How can a small helical protein hold a surface where oily side chains lie among charged ones and exposed backbone? It has to cover the hydrophobic patches without leaving polar groups stranded. That is the problem posed by a NUDIX domain-containing protein from a Chloroflexota bacterium, the target of a 70-residue minibinder. Structures and binding changes here are computed for each variant, not measured.

Target sequence: MAERSPAYAGIRPVALAVIRNGPRLLVREYRTARGGRFYRPLGGAIHFGERGADAVRREIREELGEAIEVVRHLGTLENIFEREGQPAHWIVLLFEAEFGERSRYDGERIQGVEGDGERIEAQWIDISQPLEGLLFPEGLLELLWAR

Starting binder: PTQEELEEVKRQYQALQVELARKASNGEEITAEDLKEHKRLFDKVAVYMKPLYGQPPKGIGISLEALAAQ

Folding the sequences together gives this model.
């Protein structure tokens, strides 16, 4: 049995925006310490008292400066994983969403910032083609395929 | 795992991912066996990568060590 005590461990509710342009999905790219690559839709933690759809609107406004229309709740996934030696347990609400500003669909990348001022970059990836890395959360592709 | 083994698992995963995307776009059935195999390969690639899962606004990666619910 592991001797590890969970300190400040909690189940974290997260809302992510699934924004499509045909076969392309808007994501952020992340790198592992070993140079691995993975992708995830934009979004973030759901605040206390906040609905998931409102959380995803807030996150996209904060990160990309854009308004989105939340079209529907696509589904909810559980992500249980380990990050840098620490276990994590997320409840991920996924929302189909669309930009109000159509020009956001024209480029390959969208520049933005985190709430703390860190620069970020969103990009379109074609999920009908081989992906250079894994698409998270686990279960997202299956959800999209089941429609 | 060797680099060769990682590349082979990635190839297998990518081939399945593309095939399932094709089935979905053509209205072909995605079977329970398809999903099971996709998860199996996803998990294998993920083990090799030890992915850094996205950062919340505060950079908190809070987690529980919990038994998986099926």
């Amino acid at each position: 049995m592991a001797e590890r005590s969970p300190a400040y461990a909690g189940i974290r509710p997260v809302a992510l925006a699934v924004i499509r342009n045909g076969p392309r999905l808007l994501v952020r790219e992340y790198r592992t310490a070993r140079g691995g690559r993975f992708y995830r839709p934009l979004g973030g933690a759901i605040h206390f008292g906040e609905r998931g759809a409102d959380a995803v609107r807030r996150e996209i406004r904060e990160e990309l400066g854009e308004a989105i229309e939340v079209v529907r709740h696509l589904g909810t996934l559980e992500n249980i994983f380990e990050r840098e030696g620490q276990p994590a347990h997320w409840i991920v609400l996924l929302f189909e969403a669309e930009f109000g500003e159509r020009s956001r669909y024209d480029g390959e990348r969208i520049q933005g910032v985190e709430g703390d001022g860190e620069r970020i970059e969103a990009q379109w990836i074609d999920i009908s083609q081989p992906l250079e890395g894994l698409l998270f959360p686990e279960g997202l592709l299956e959800l999209l395929w089941a429609r | 795992p060797t680099q060769e083994e990682l590349e082979e698992v990635k190839r297998q995963y990518q081939a399945l991912q593309v095939e399932l995307a094709r089935k979905a776009s053509n209205g072909e059935e995605i079977t329970a066996e398809d999903l099971k195999e996709h998860k199996r390969l996803f998990d294998k690639v993920a083990v090799y990568m030890k992915p850094l899962y996205g950062q919340p606004p505060k950079g908190i990666g809070i987690s529980l060590e919990a038994l998986a619910a099926q």

## Round 1: position 39

The swap is lysine 39 to isoleucine, in the binder's second helix. Next to the starting design, the variant is predicted to bind better, and it becomes the running best.

Lys39 forms a salt bridge with target Glu138, whereas Ile39 rests against target Glu142. The binder shifts, bringing its Leu35 onto target Trp145 and its Leu52 and Tyr53 into hydrogen bonds. This new seating may outweigh the lost charge pair.

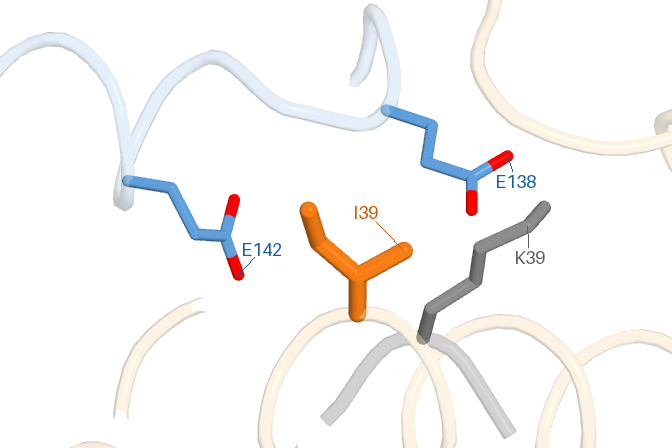
Lysine 39 to isoleucine beside target Glu138 and Glu142, with the old side chain gray, the new one orange and target residues blue. The close-ups each come from a single predicted structure, whose polar contacts are dashed; a bond that most other predictions lack is treated as absent in the text.

## Round 2: position 48

Tyrosine 48 goes to phenylalanine in the second helix. Predicted affinity stays about the same, and the swap is not kept. Neither ring makes lasting contact with the target, so the hydroxyl probably has little to contribute.

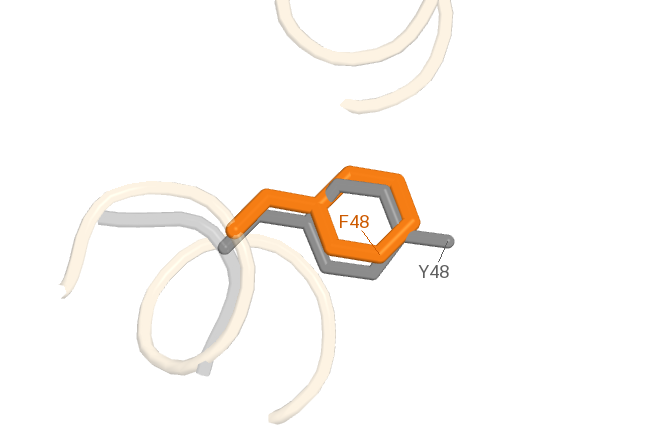
Tyrosine 48 to phenylalanine, with no target residue near enough to draw.

## Round 3: position 38

With histidine 38 to phenylalanine, also in the second helix, the computed affinity falls. His38 stays.

Histidine lies against target Glu142 and Trp145 and hydrogen-bonds to the glutamate. Phenylalanine touches both, plus target Leu141, but cannot make that bond, and the binder moves. A polar ring seems better suited to this acidic neighbor.

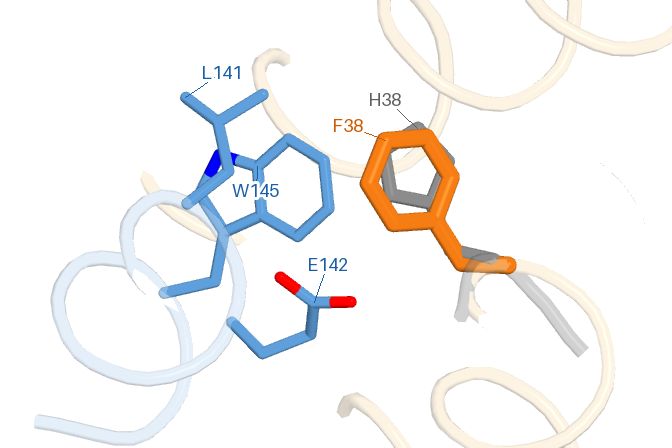
Histidine 38 to phenylalanine beside target Leu141, Glu142 and Trp145.

## Round 4: position 17

The swap is glutamine 17 to leucine, in the first helix. Next to the running best, the variant is predicted to bind far worse and is dropped.

Gln17 hydrogen-bonds to the backbone of target Ile127 and Gln129 while touching Leu131 and Trp145. With leucine, no reliable complex emerges, plausibly because a hydrocarbon cannot satisfy that backbone.

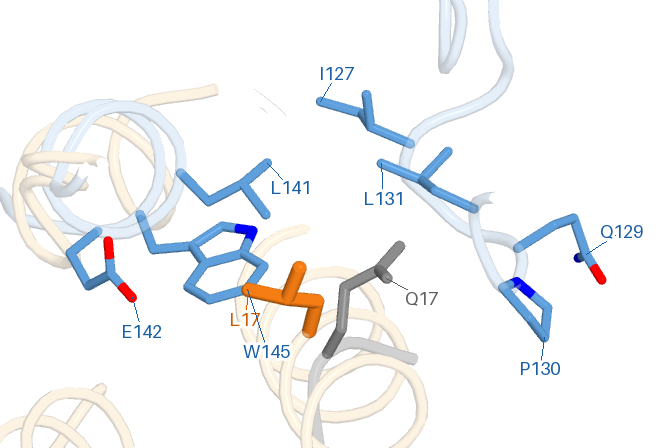
Glutamine 17 to leucine, laid onto the earlier pose, among target residues including Ile127, Gln129, Leu131 and Trp145.

## Round 5: position 14

One turn away, glutamine 14 goes to methionine. Predicted affinity goes down sharply, so Gln14 stays.

Both side chains lie on target Pro130, but methionine merely touches target Leu131, where glutamine hydrogen-bonds to the backbone. The pose also changes. The amide appears to help hold the first helix in place.

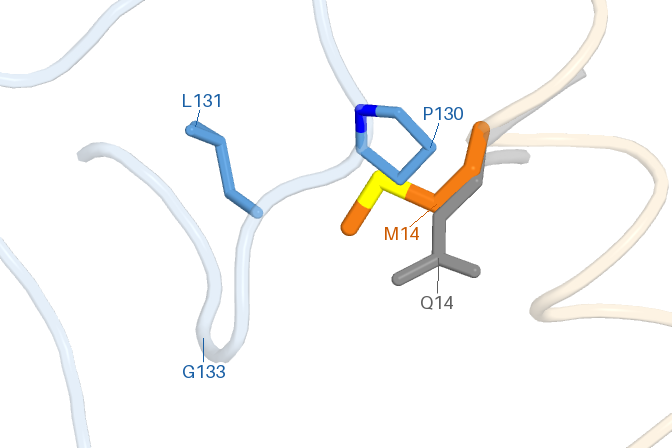
Glutamine 14 to methionine beside target Pro130, Leu131 and Gly133.

## Round 6: positions 39, 58 and 60

With isoleucine 39 to lysine, lysine 58 to glutamate and isoleucine 60 to methionine, the modelled affinity falls steeply. The set is discarded.

Lys39 regains its salt bridge to target Glu138 as the binder shifts. In the binder's loop, position 58 loses a backbone hydrogen bond with target Ile80, and position 60 leaves Glu138 to graze target Phe136. Undoing round 1 may contribute, but the swaps cannot be separated here.

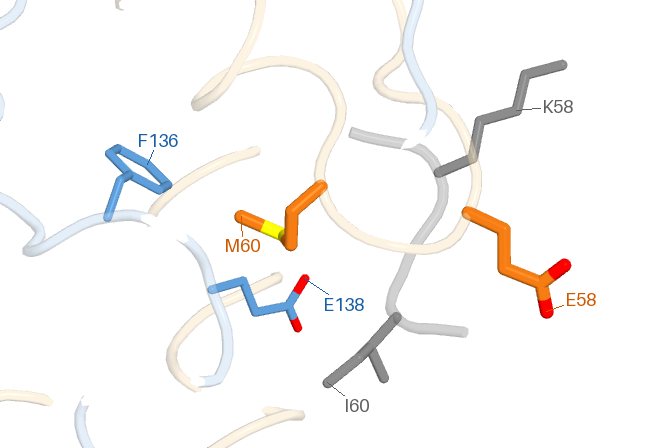
Isoleucine 60 to methionine and lysine 58 to glutamate near target Phe136 and Glu138, with the old binder laid onto the new pose.

## Round 7: position 42

The swap is phenylalanine 42 to isoleucine, in the second helix. Against the running best, predicted binding is far worse, and Phe42 is retained.

The ring spans target Leu134, Phe136 and Glu138. A shorter, branched side chain probably cannot cover this patch, and the variant has no dependable docked position.

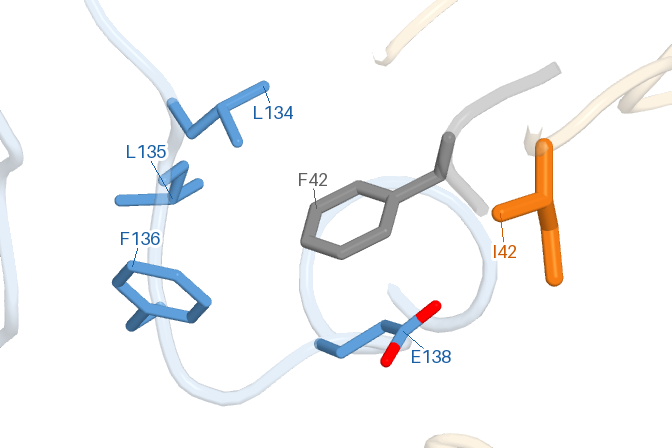
Phenylalanine 42 to isoleucine beside target Leu134, Leu135, Phe136 and Glu138.

## Round 8: positions 43, 55 and 58

Aspartate 43 goes to arginine, glutamine 55 to glutamate and lysine 58 to glutamate. Predicted affinity goes up, and all three enter the running best.

In the second helix, Asp43 sits near the like-charged target Glu138; Arg43 makes a salt bridge with it. In the loop, position 55 moves from target Glu82 to a hydrogen bond with the Glu84 backbone, and Glu58 pairs with target Arg12. The binder resettles, placing its Met49 on target Phe38 and Leu134. Better charge matching is a plausible cause, though no single swap can take the credit.

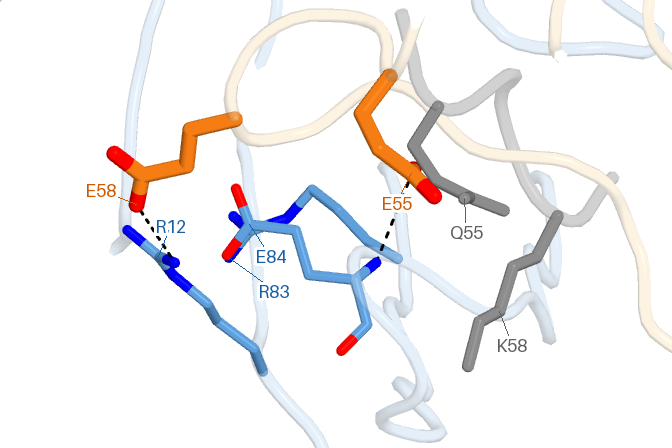
Glutamine 55 and lysine 58 to glutamate near target Arg12, Arg83 and Glu84, with the old binder laid onto the new pose.

## Round 9: position 53

With tyrosine 53 to asparagine, at the end of the second helix, the expected affinity stays roughly where it was. Tyr53 remains.

Both residues bond through their backbone to target Thr32 and lie against Gly35 and Gly36. Asparagine adds hydrogen bonds to the target's Arg34 and Gly36 backbone without evident benefit, so the ring seems dispensable.

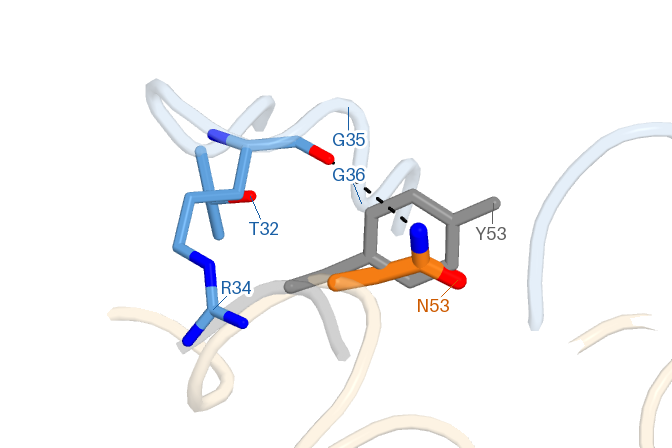
Tyrosine 53 to asparagine beside target Thr32, Arg34, Gly35 and Gly36.

## Round 10: position 58

The swap is glutamate 58 to leucine. Next to the running best, the variant is predicted to bind about equally well and is not adopted.

Leucine gives up the salt bridge with target Arg12 and only brushes Arg83. That bridge apparently adds little, as is common for pairs exposed to water.

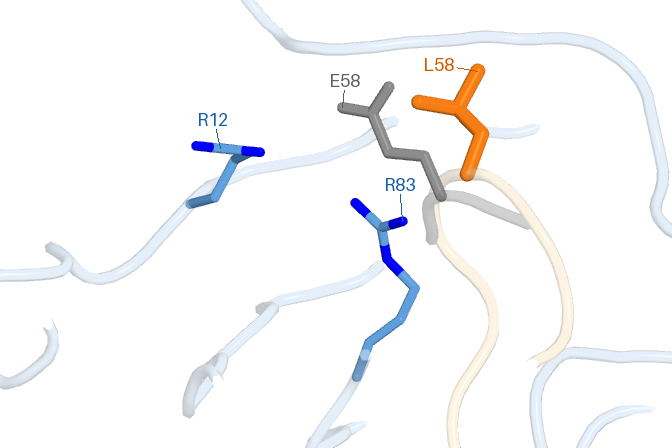
Glutamate 58 to leucine near target Arg12 and Arg83.

## Round 11: position 64

Leucine 64 goes to proline in the third helix. Predicted affinity is essentially unchanged, and Leu64 stays.

Leucine contacts target Ile80, Phe81 and Glu82 and shares a backbone hydrogen bond with Ile80. Proline, which lacks a backbone NH, only rests on Ile80. The contacts do not explain why this costs so little.

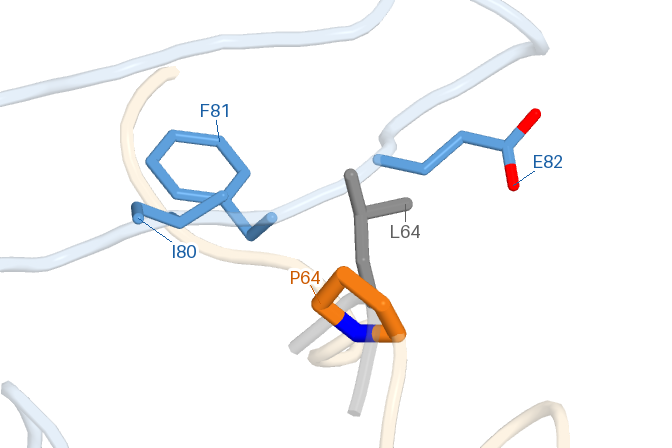
Leucine 64 to proline beside target Ile80, Phe81 and Glu82.

## Round 12: position 60

With isoleucine 60 to methionine alone, the computed affinity rises. Met60 joins the running best.

Ile60 by now sits against target Tyr30, Phe38 and Phe136. Methionine keeps these partners and also reaches target Arg40, suggesting that a longer, flexible chain fits this aromatic cluster better. In round 6 it hardly met the target, so its value probably depends on the pose.

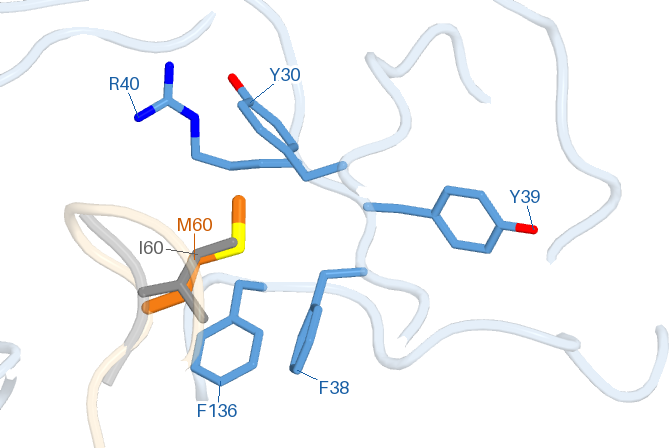
Isoleucine 60 to methionine among target Tyr30, Phe38, Tyr39, Arg40 and Phe136.

## Round 13: positions 20, 21 and 57

The swaps are leucine 20 to alanine, alanine 21 to leucine and proline 57 to glutamate. The variant is predicted to bind far worse than the running best and is set aside.

In the first helix, Leu20 and Ala21 meet target Trp145, with Ala21 also against Ser128. The loop's Pro57 lies on target Tyr30 and Phe38. The variant cannot be placed reliably. Lost packing, crowding or a charge against aromatic rings could each be responsible.

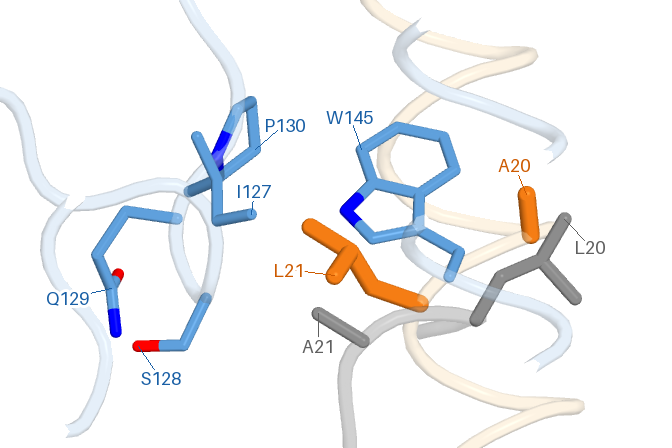
Alanine 21 to leucine and leucine 20 to alanine near target residues including Ser128 and Trp145.

## Round 14: positions 14, 18 and 42

Glutamine 14 goes to phenylalanine, valine 18 to leucine and phenylalanine 42 to leucine. Predicted affinity goes down, and none is kept.

Phe14 lacks glutamine's hydrogen bond to target Leu131. Leu18 only skims target Gln129 and Pro130, where valine sits snugly, while Leu42 keeps the ring's partners. The binder's Gln17 also loses its bond to target Ile127. Weaker backbone recognition would fit rounds 4 and 5, but is not isolated here.

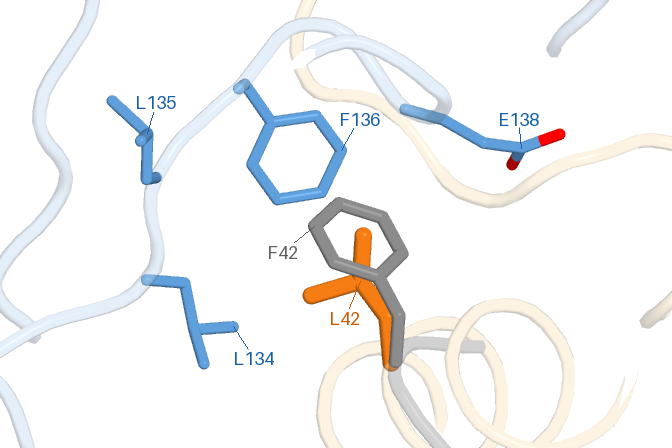
Phenylalanine 42 to leucine beside target Leu134, Leu135, Phe136 and Glu138.

## Round 15: positions 13, 55 and 58

With tyrosine 13 to phenylalanine, glutamate 55 to lysine and glutamate 58 to aspartate, the modelled affinity falls a long way. The running best stands.

In the first helix, Phe13 still covers target Leu134. As the binder shifts, Lys55 loses glutamate's bond to the target Glu84 backbone, and Asp58 does not pair with target Arg12. Given round 10, that missing bridge alone is an unlikely explanation.

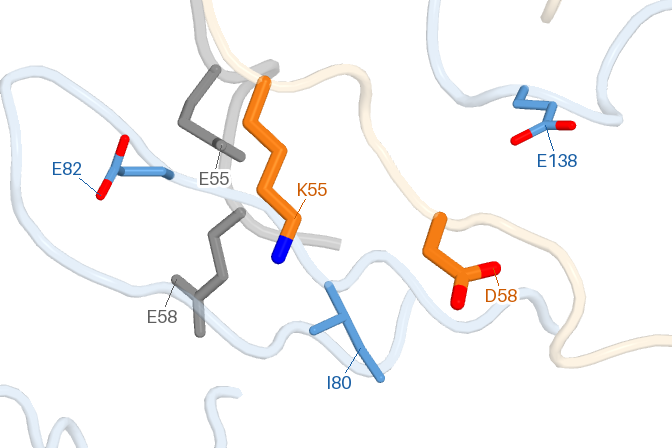
Glutamate 55 to lysine and glutamate 58 to aspartate near target Ile80, Glu82 and Glu138, with the old binder laid onto the new pose.

## Round 16: position 54

The swap is glycine 54 to alanine, in the loop. Next to the running best, the variant is predicted to bind worse, so Gly54 stays.

Contact is slight either way, with target Arg34 before and Thr32 after. Yet the binder moves, and its Met49 leaves target Phe38 and Leu134. Glycine may permit a backbone turn that alanine resists.

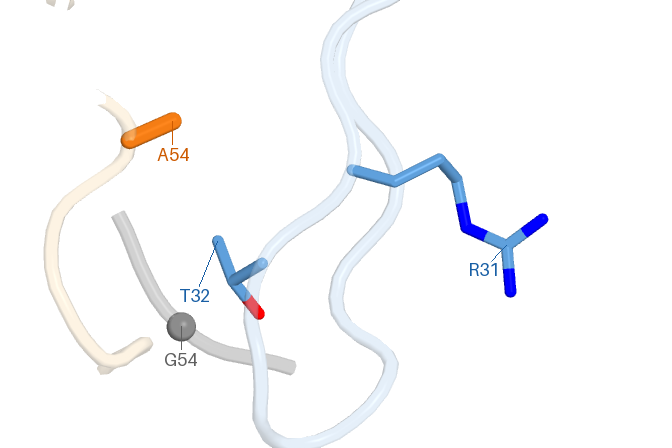
Glycine 54 to alanine near target Arg31 and Thr32, with the old binder laid onto the new pose.

## The best design

The overall best comes from round 12 and carries Ile39, Arg43, Glu55, Glu58 and Met60. It is predicted to bind far better than the start, with a confidently modelled interface.

Final binder: PTQEELEEVKRQYQALQVELARKASNGEEITAEDLKEHIRLFRKVAVYMKPLYGEPPEGMGISLEALAAQ

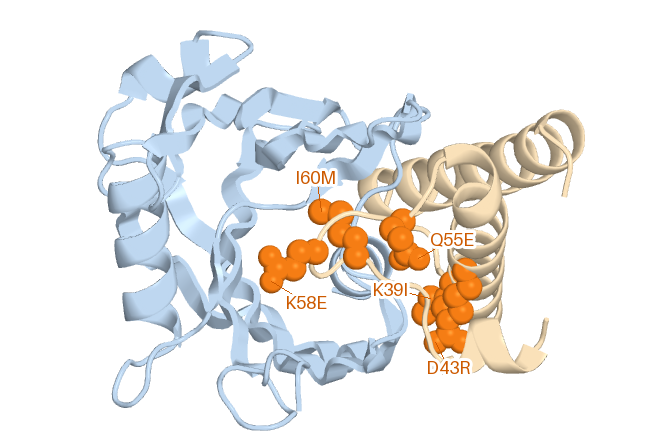
The final complex, with the target pale blue, the binder pale orange and side chains that differ from the start as orange spheres.

The predictions favor polar side chains where the target offers hydrogen bonds: binder Gln14 and Gln17 against the backbone from target Ile127 to Leu131, and binder His38 beside target Glu142. Hydrophobic replacements at these positions are best avoided.

Elsewhere they favor well-fitted packing, with isoleucine rather than lysine at binder position 39, phenylalanine rather than isoleucine at 42 over target Leu134 and Phe136, and methionine at 60 in the target's aromatic cluster. Binder Arg43, facing target Glu138, and Glu55, by the target Glu84 backbone, are supported only as part of a group, as are Leu20, Ala21 and Pro57. Binder positions 48, 53, 58 and 64 tolerate the single swaps tried, while position 54 is best left as the small, flexible glycine.